Side-chain swaps in a minibinder against the flagellar secretion chaperone FliS

The site considered here on FliS, a flagellar secretion chaperone from Gammaproteobacteria, posed a problem of mixed chemistry. Its helices presented leucines, isoleucines, alanines and aromatic rings interspersed with charged and polar groups, so a binder had to cover nonpolar surface while leaving polar atoms with a partner or access to water. All structures and effects on binding were computed, not measured, and may be mistaken.

Target sequence: MALKGINAYKKGNLKQQISQADPHKLTEMLMQGTLDKLAYTKGCIERKDYAGKSEHISRATAILMNLRDTLELEAGGEVADNLYSLYDYMIQRLIDANVQNNLKIVDEVITLFLLIKTAWSQIPESSKQEAYEMQRQKRQAVI

Starting binder sequence: DDEDDEGLSPEQKARKRKAERYAANFERKMKEDPGSPEFLNAYLYQLLSREDLDRLLDILFGV

Predicted structure:
């Protein structure tokens, strides 16, 4: 009851935050939520809640797959290639962690993804504005 | 530690070392120049559309 009401309240607030946030902030929220799901996965493994583990790790894995598959490899050069390889590695390790119930593997993935999130969070504001302008021009050129 | 690597095939160990090298490279470049054109290009082309972000956030949070 109270937990159910809190979840509904959080869901409503999250939708409002999503509607108001810029693309960089939304991506940061996505990355943090992925880290949270991995932490929940660890807790589930520790208490042998295998259904909860499977739910949380599957959601995190799906996000990693989408981040990997949406990279613009030609425009992003070597850094994008490295990111693709890192996402791909993390996805494979999470599959292994899910099969083995291995907390150390989940920790390895958390460590790697935190580096990516930290770099994302440190992008300067001027760079964000330049990025938004480039993205807007790209959309206009296609149309 | 070292024993965790004992359960990996040679191919898996090679992938792990490659991933660790990429991660170390990220950390070094992040500390040296987080606003570099290299990072900007990589992260800008990870800047998802609003529709993609809404879809991914729904997958993650069920909203």
């Amino acid at each position: 009851m109270a937990l159910k009401g809190i979840n509904a309240y959080k869901k409503g607030n999250l939708k409002q935050q999503i509607s108001q946030a810029d693309p960089h902030k939304l991506t940061e929220m996505l990355m943090q939520g992925t880290l949270d799901k991995l932490a929940y996965t660890k807790g589930c493994i520790e208490r042998k809640d295998y259904a909860g583990k499977s739910e949380h790790i599957s959601r995190a894995t799906a996000i990693l797959m989408n981040l990997r598959d949406t990279l613009e490899l030609e425009a992003g050069g070597e850094v994008a290639d490295n990111l693709y390889s890192l996402y791909d590695y993390m996805i494979q390790r999470l599959i292994d962690a899910n099969v083995q119930n291995n907390l150390k593997i989940v920790d390895e993935v958390i460590t790697l993804f935190l580096l990516i999130k930290t770099a994302w969070s440190q992008i300067p504001e001027s760079s964000k504005q330049e990025a938004y302008e480039m993205q807007r021009q790209k959309r206009q050129a296609v149309i | 530690d070292d024993e965790d690597d004992e359960g990996l095939s040679p191919e898996q160990k090679a992938r792990k070392r490659k991933a660790e090298r990429y991660a170390a490279n990220f950390e070094r470049k992040m500390k040296e120049d987080p606003g570099s054109p290299e990072f900007l290009n990589a992260y800008l082309y990870q800047l998802l559309s609003r529709e993609d972000l809404d879809r991914l956030l729904d997958i993650l949070f069920g909203v």

The binder had 63 residues and three helices, each touching the target. Every design was made from, and compared with, the best one so far, called the reference, which was at first the starting binder.

The swap R15Q, in binder helix 1, was predicted to be harmless. Arginine had formed a salt bridge with target D88, whereas glutamine only grazed target Y89 and Q92. A new salt bridge between binder K16 and target E108 may have offset the loss. The reference kept R15.

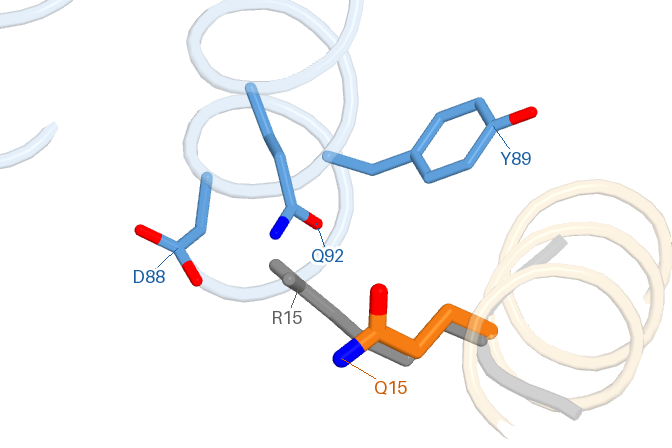
R15Q beside target D88, Y89 and Q92, with the old side chain in gray, the new one in orange and target residues in blue. Each close-up shows one of several predicted models, with close polar atoms joined by dashes; the description keeps to bonds found in a majority of the models.

With Y43L, in binder helix 2, the modelled interface improved. Leucine lay against target A119, W120 and I123, as tyrosine had, while binder F26 shifted from target L86 to L115 and A119. This nonpolar patch probably accommodated a compact aliphatic side chain more easily than a phenol ring. The design became the reference.

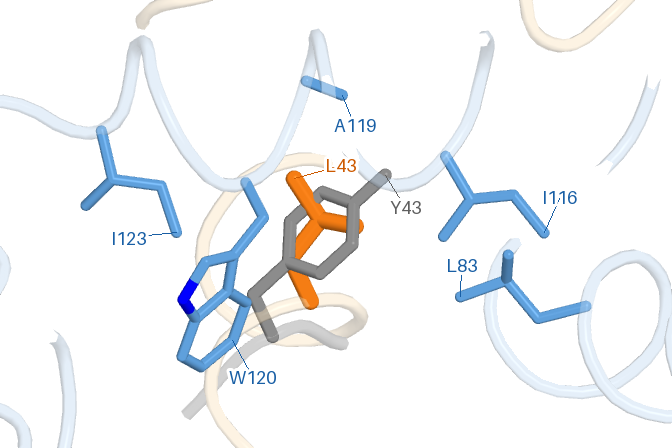
Y43L with target L83, I116, A119, W120 and I123.

Predicted affinity stayed about level after A19I, in binder helix 1. Isoleucine retained the alanine's contact with target Y89 and also reached S85, while binder R15 replaced K16 against Y89. The extra bulk appeared to fit without benefit, and the swap was not retained.

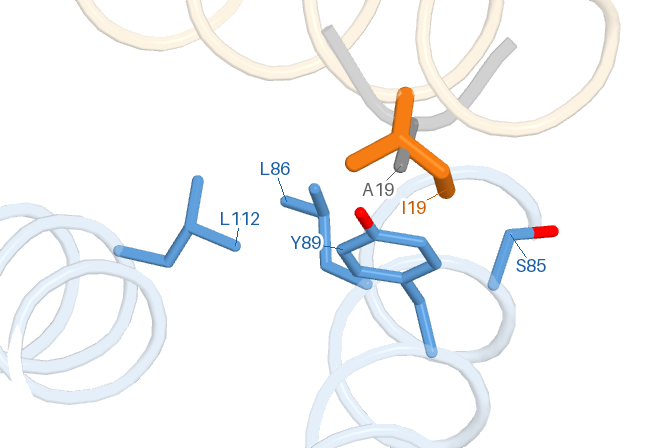
A19I near target S85, L86, Y89 and L112.

The swap Y22S, also in helix 1, was predicted to be helpful. Tyrosine had rested on target N82, S85 and L86, and serine still touched N82 and L86. No new contact accounted for the gain, though a large ring may have fitted poorly on this partly polar surface. S22 joined L43 in the reference.

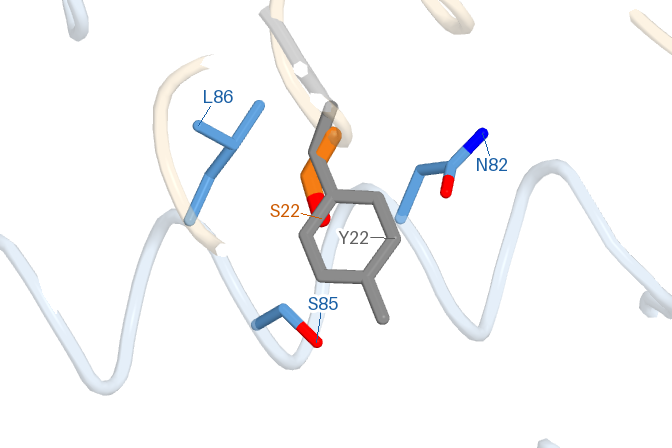
Y22S facing target N82, S85 and L86.

With Y45L, in binder helix 2, the modelled interface neither improved nor deteriorated. Tyrosine had covered target E72, A75 and G76, whereas leucine, in a shifted pose, merely brushed target Q135. Gains elsewhere, including a backbone hydrogen bond from binder G35 to target S127, may have balanced the losses. The reference was unchanged.

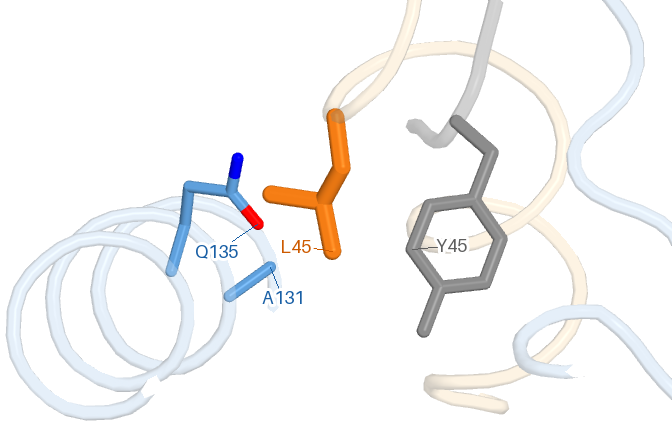
Y45L near target A131 and Q135, with the old binder superposed on the new pose.

A design combining S22D in helix 1 with V63L at the binder's C-terminus left predicted affinity much the same. Aspartate kept the contact with target L86 but lost N82, and binder K18 gained a hydrogen bond to target S85. The terminal leucine touched target K15 as well as K11. Neither swap was carried forward.

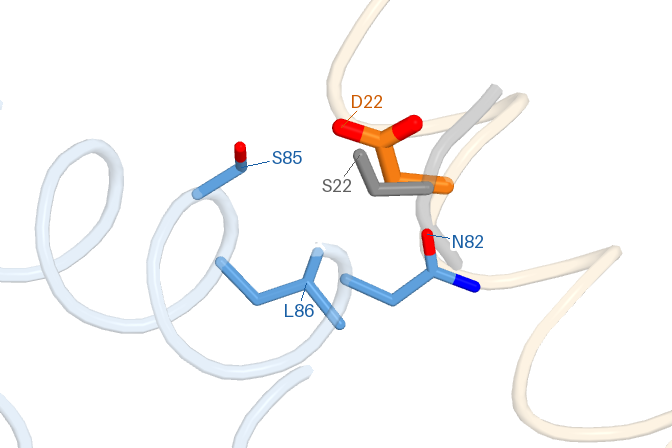
S22D with target N82, S85 and L86.

The swap N25S, in binder helix 1, was predicted to be neutral. Asparagine had scarcely reached target E78 and N82, while serine hydrogen-bonded to both. Such bonds compete with water and often yield little net energy, which may explain why they brought no clear advantage. N25 remained in the reference.

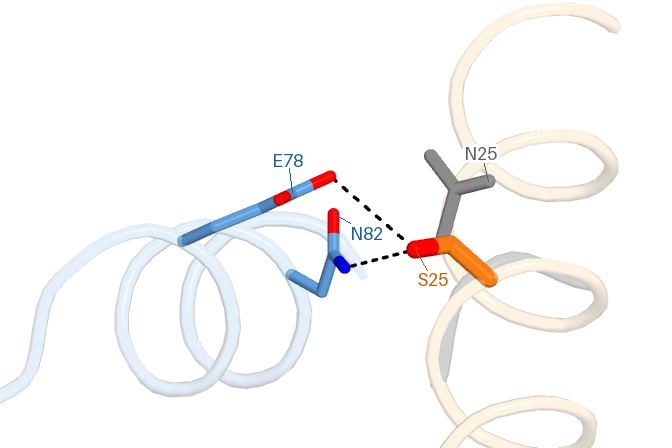
N25S beside target E78 and N82.

With F26Y, in binder helix 1, predicted affinity decreased. Phenylalanine had nestled among target V79, L83, L115, I116 and A119. Tyrosine lost L115 and I116, and binder L40 and L44 also lost packing. The added hydroxyl was probably ill suited to such hydrophobic surroundings, and the reference kept F26.

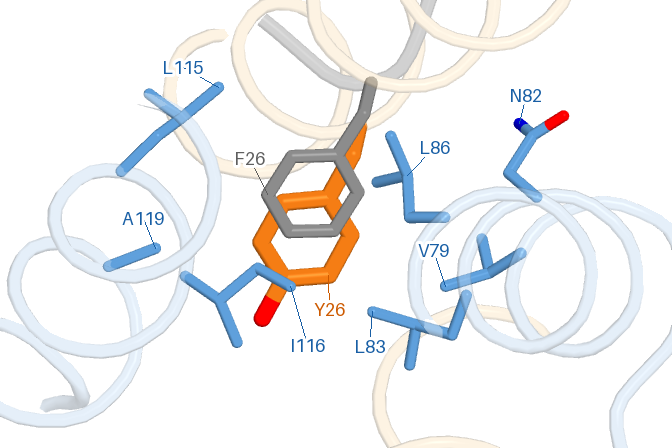
F26Y among target V79, L83, L115, I116 and A119.

When A23I in binder helix 1 was paired with L56D in helix 3, the modelled interface deteriorated. Isoleucine pressed against target L86 and L112, which alanine had hardly touched. Aspartate kept the leucine's neighbors, target L30, I63 and N66, and hydrogen-bonded to N66. Placing a charge against L30 and I63 was plausibly costly, but neither swap was tested alone. Both were dropped.

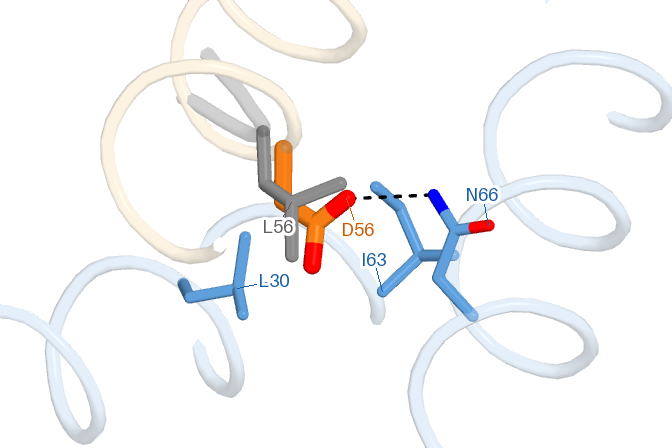
L56D against target L30, I63 and N66.

Together, R50Y and I59W, both in binder helix 3, were predicted to be harmless. Arginine had touched target L26 and hydrogen-bonded to the backbone of target I18, whereas tyrosine found no lasting partner. Tryptophan replaced the isoleucine's glancing contacts with packing against target A62 and a backbone hydrogen bond to target R59. Loss and gain may have cancelled, and the reference stood.

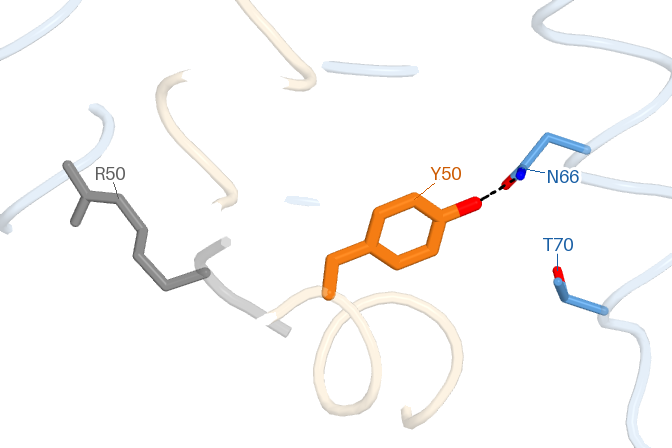
R50Y near target N66 and T70, with the old binder superposed on the new pose.

After K29S, in binder helix 1, predicted affinity was essentially unchanged. Lysine had formed a salt bridge with target E78 and leaned on V79, while serine made no consistent contact with the target. That ion pair apparently contributed little overall. The swap was not adopted.

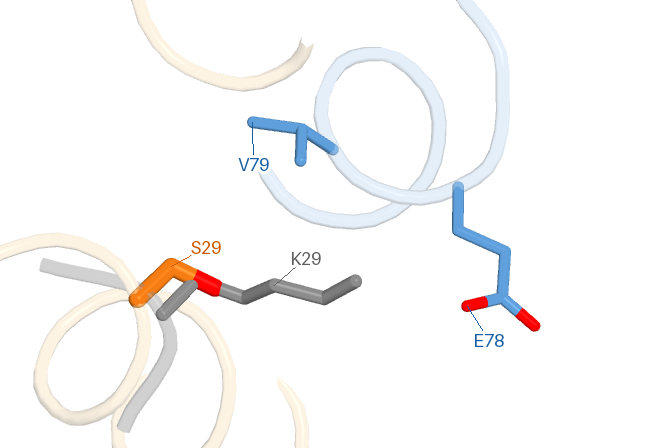
K29S near target E78 and V79.

The swap A23W, in binder helix 1, was predicted to be harmful. Alanine had only skimmed target L86, L112 and L115, and tryptophan lay against target T111, L112 and L115. Farther away, binder L47 lost its backbone hydrogen bond to target Q135. Despite its added contacts, the indole may have been too large for the helices to seat well. A23 was retained.

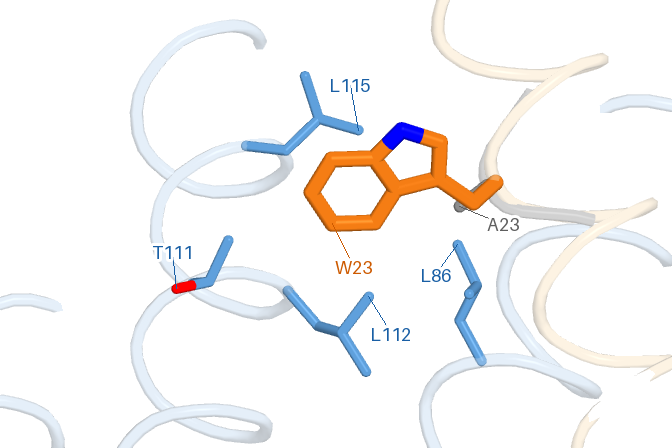
A23W with target L86, T111, L112 and L115.

With K16Y, in the same helix, the modelled interface deteriorated. Tyrosine preserved the lysine's contact with target Y89 and added one with E108, so packing did not explain the result. Removing a positive charge near that glutamate was one possible cause. The reference kept K16.

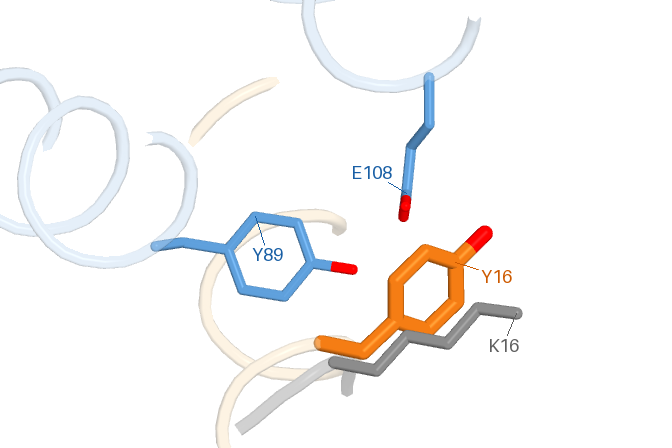
K16Y beside target Y89 and E108.

Combining Y45S in binder helix 2 with F61Y in helix 3 increased predicted affinity. Serine still touched target E72 but gave up A75 and G76. At binder position 61, phenylalanine had rested on target L14 and G33, whereas tyrosine only brushed M29, G33 and R59. Binder E38 gained a hydrogen bond to the backbone of target E78. The thinner local contacts offered no clear explanation, and neither swap could be credited separately. Both entered the reference.

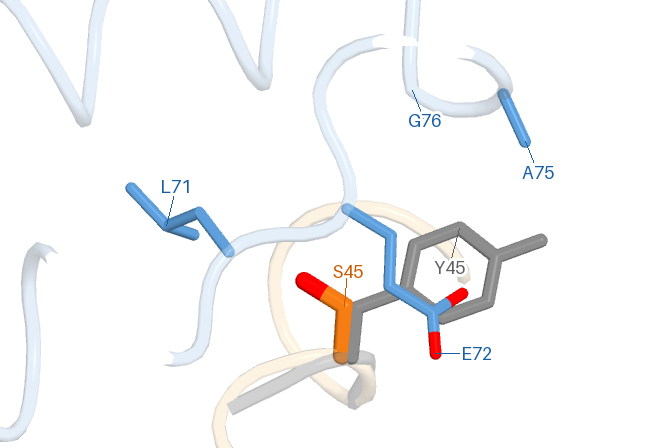
Y45S with target L71, E72, A75 and G76.

The swap L53V, in binder helix 3, was predicted to be harmless. Leucine had spanned target P23, L26, T27 and L30, and the shorter valine reached only L26 and L30. Nonpolar contact with those leucines seemed sufficient, but with no gain the reference retained L53.

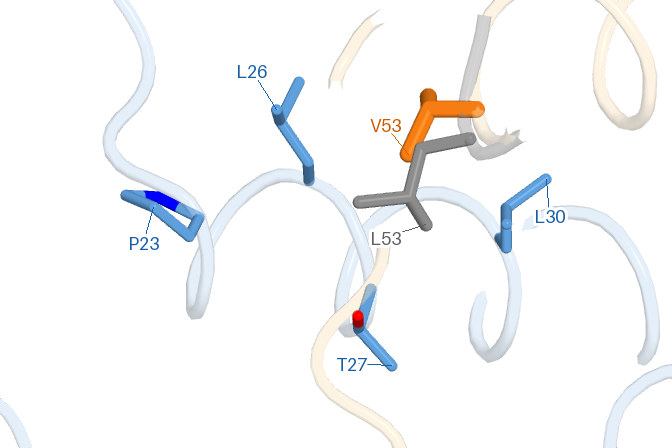
L53V facing target P23, L26, T27 and L30.

With L60I, in binder helix 3, the modelled interface improved. Isoleucine kept target G33, K37, R59 and I63 as neighbors and traded L30 for T34, although backbone hydrogen bonds to K37 and R59 disappeared. The adjacent binder Y61 now settled onto target M29 and G33. Branching closer to the backbone may have let both side chains fit more closely. This design became the reference.

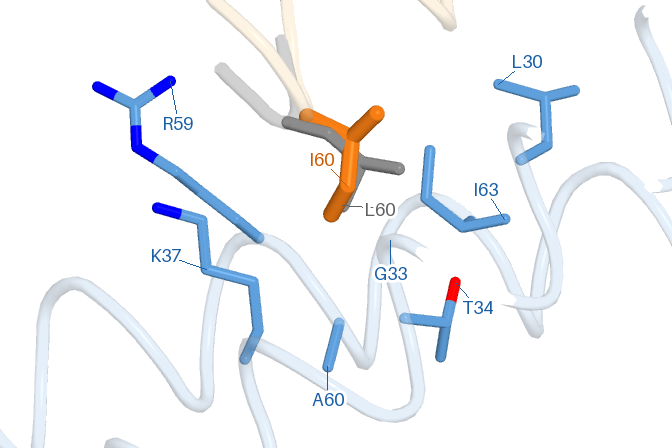
L60I among target L30, G33, T34, K37, R59 and I63.

After L47K, in the loop between binder helices 2 and 3, predicted affinity decreased. Leucine had been tucked against target P23, W120, Y132 and Q135. In an altered pose, lysine left that cluster for target E72, and binder L44 and Q46 also lost packing. A charged group was probably a poor match for the proline and aromatic rings. The swap was discarded.

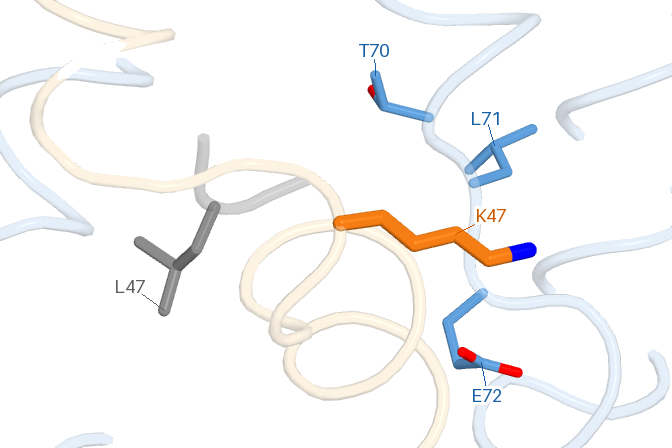
L47K near target T70, L71 and E72, with the old binder superposed on the new pose.

The swap Q46M, in binder helix 2, left predicted affinity about where it was. Glutamine had touched target L71 and Y87 and hydrogen-bonded to the latter, while methionine instead contacted target L83 and W120. Hydrophobic packing apparently compensated for the polar bond. Q46 stayed in the reference.

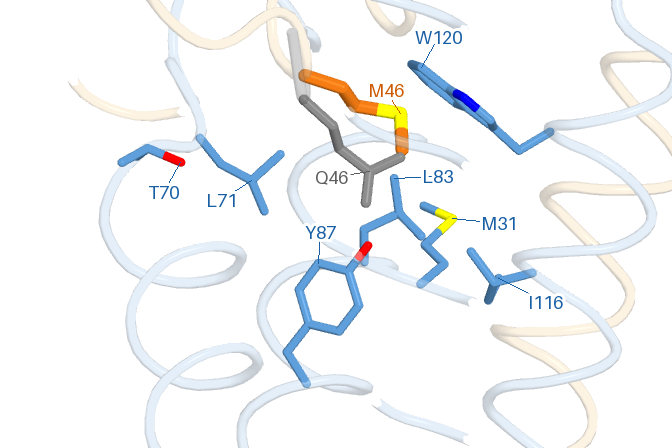
Q46M with target L71, L83, Y87 and W120.

On its own, S22D in binder helix 1 was predicted to be harmless. As in the paired design, aspartate kept target L86 and lost N82, while binder K18 hydrogen-bonded to target S85. Either small polar residue seemed to suit the position, and the reference kept serine.

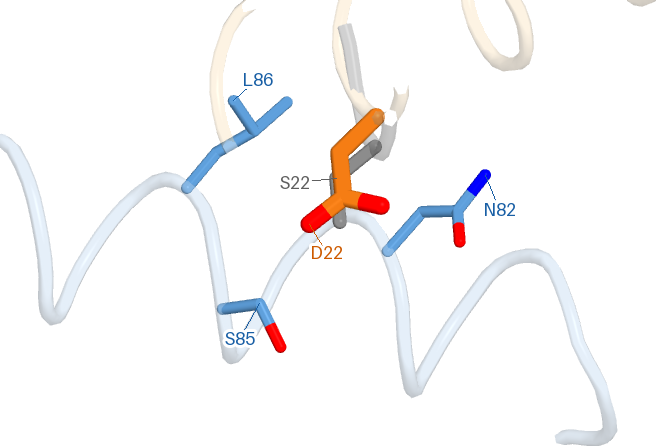
S22D beside target N82, S85 and L86.

The best design overall was the reference established by L60I, carrying Y22S, Y43L, Y45S, L60I and F61Y. It ranked far above the starting binder in the predictions, and its interface was modelled with confidence.

Final binder sequence: DDEDDEGLSPEQKARKRKAERSAANFERKMKEDPGSPEFLNALLSQLLSREDLDRLLDIIYGV

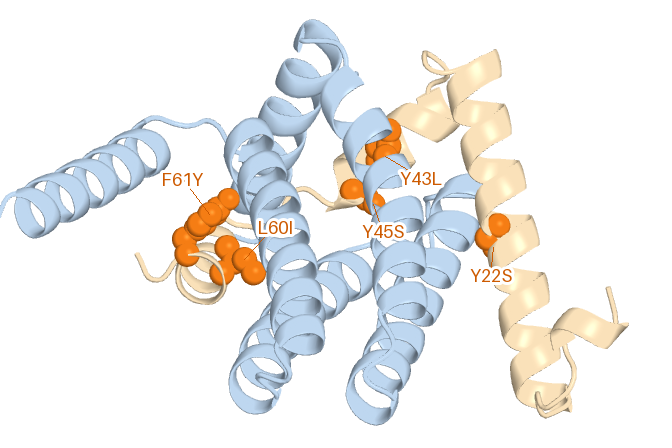
The whole final complex, with the target in pale blue, the binder in pale orange and side chains that differ from the start as orange spheres.

Taken together, the predictions favored a binder anchored by well-fitted nonpolar side chains. These included phenylalanine at position 26 against target V79, L83, L115 and A119, leucine at 43 against target A119 and I123, leucine at 47 against target P23, W120 and Y132, and isoleucine at 60 against target G33, T34 and I63. Binder L53, L56 and L57 covered the surface around target L26 and L30, with valine tolerated at 53. Elsewhere on the binder, the predictions favored a small polar residue at 22, alanine at 23 and lysine over tyrosine at 16, while S45 and Y61 were supported only as a pair. Position 46 accepted glutamine or methionine, and the salt bridges from positions 15 and 29 appeared individually dispensable.

The predictions argued against a hydroxyl on the ring at binder position 26, large aromatics at 22 and 23, lysine at 47 and, less certainly, aspartate at 56. Extra contacts or hydrogen bonds alone did not reliably increase predicted affinity, which seemed to depend more on matching each side chain's size, shape and polarity to the surface it faced.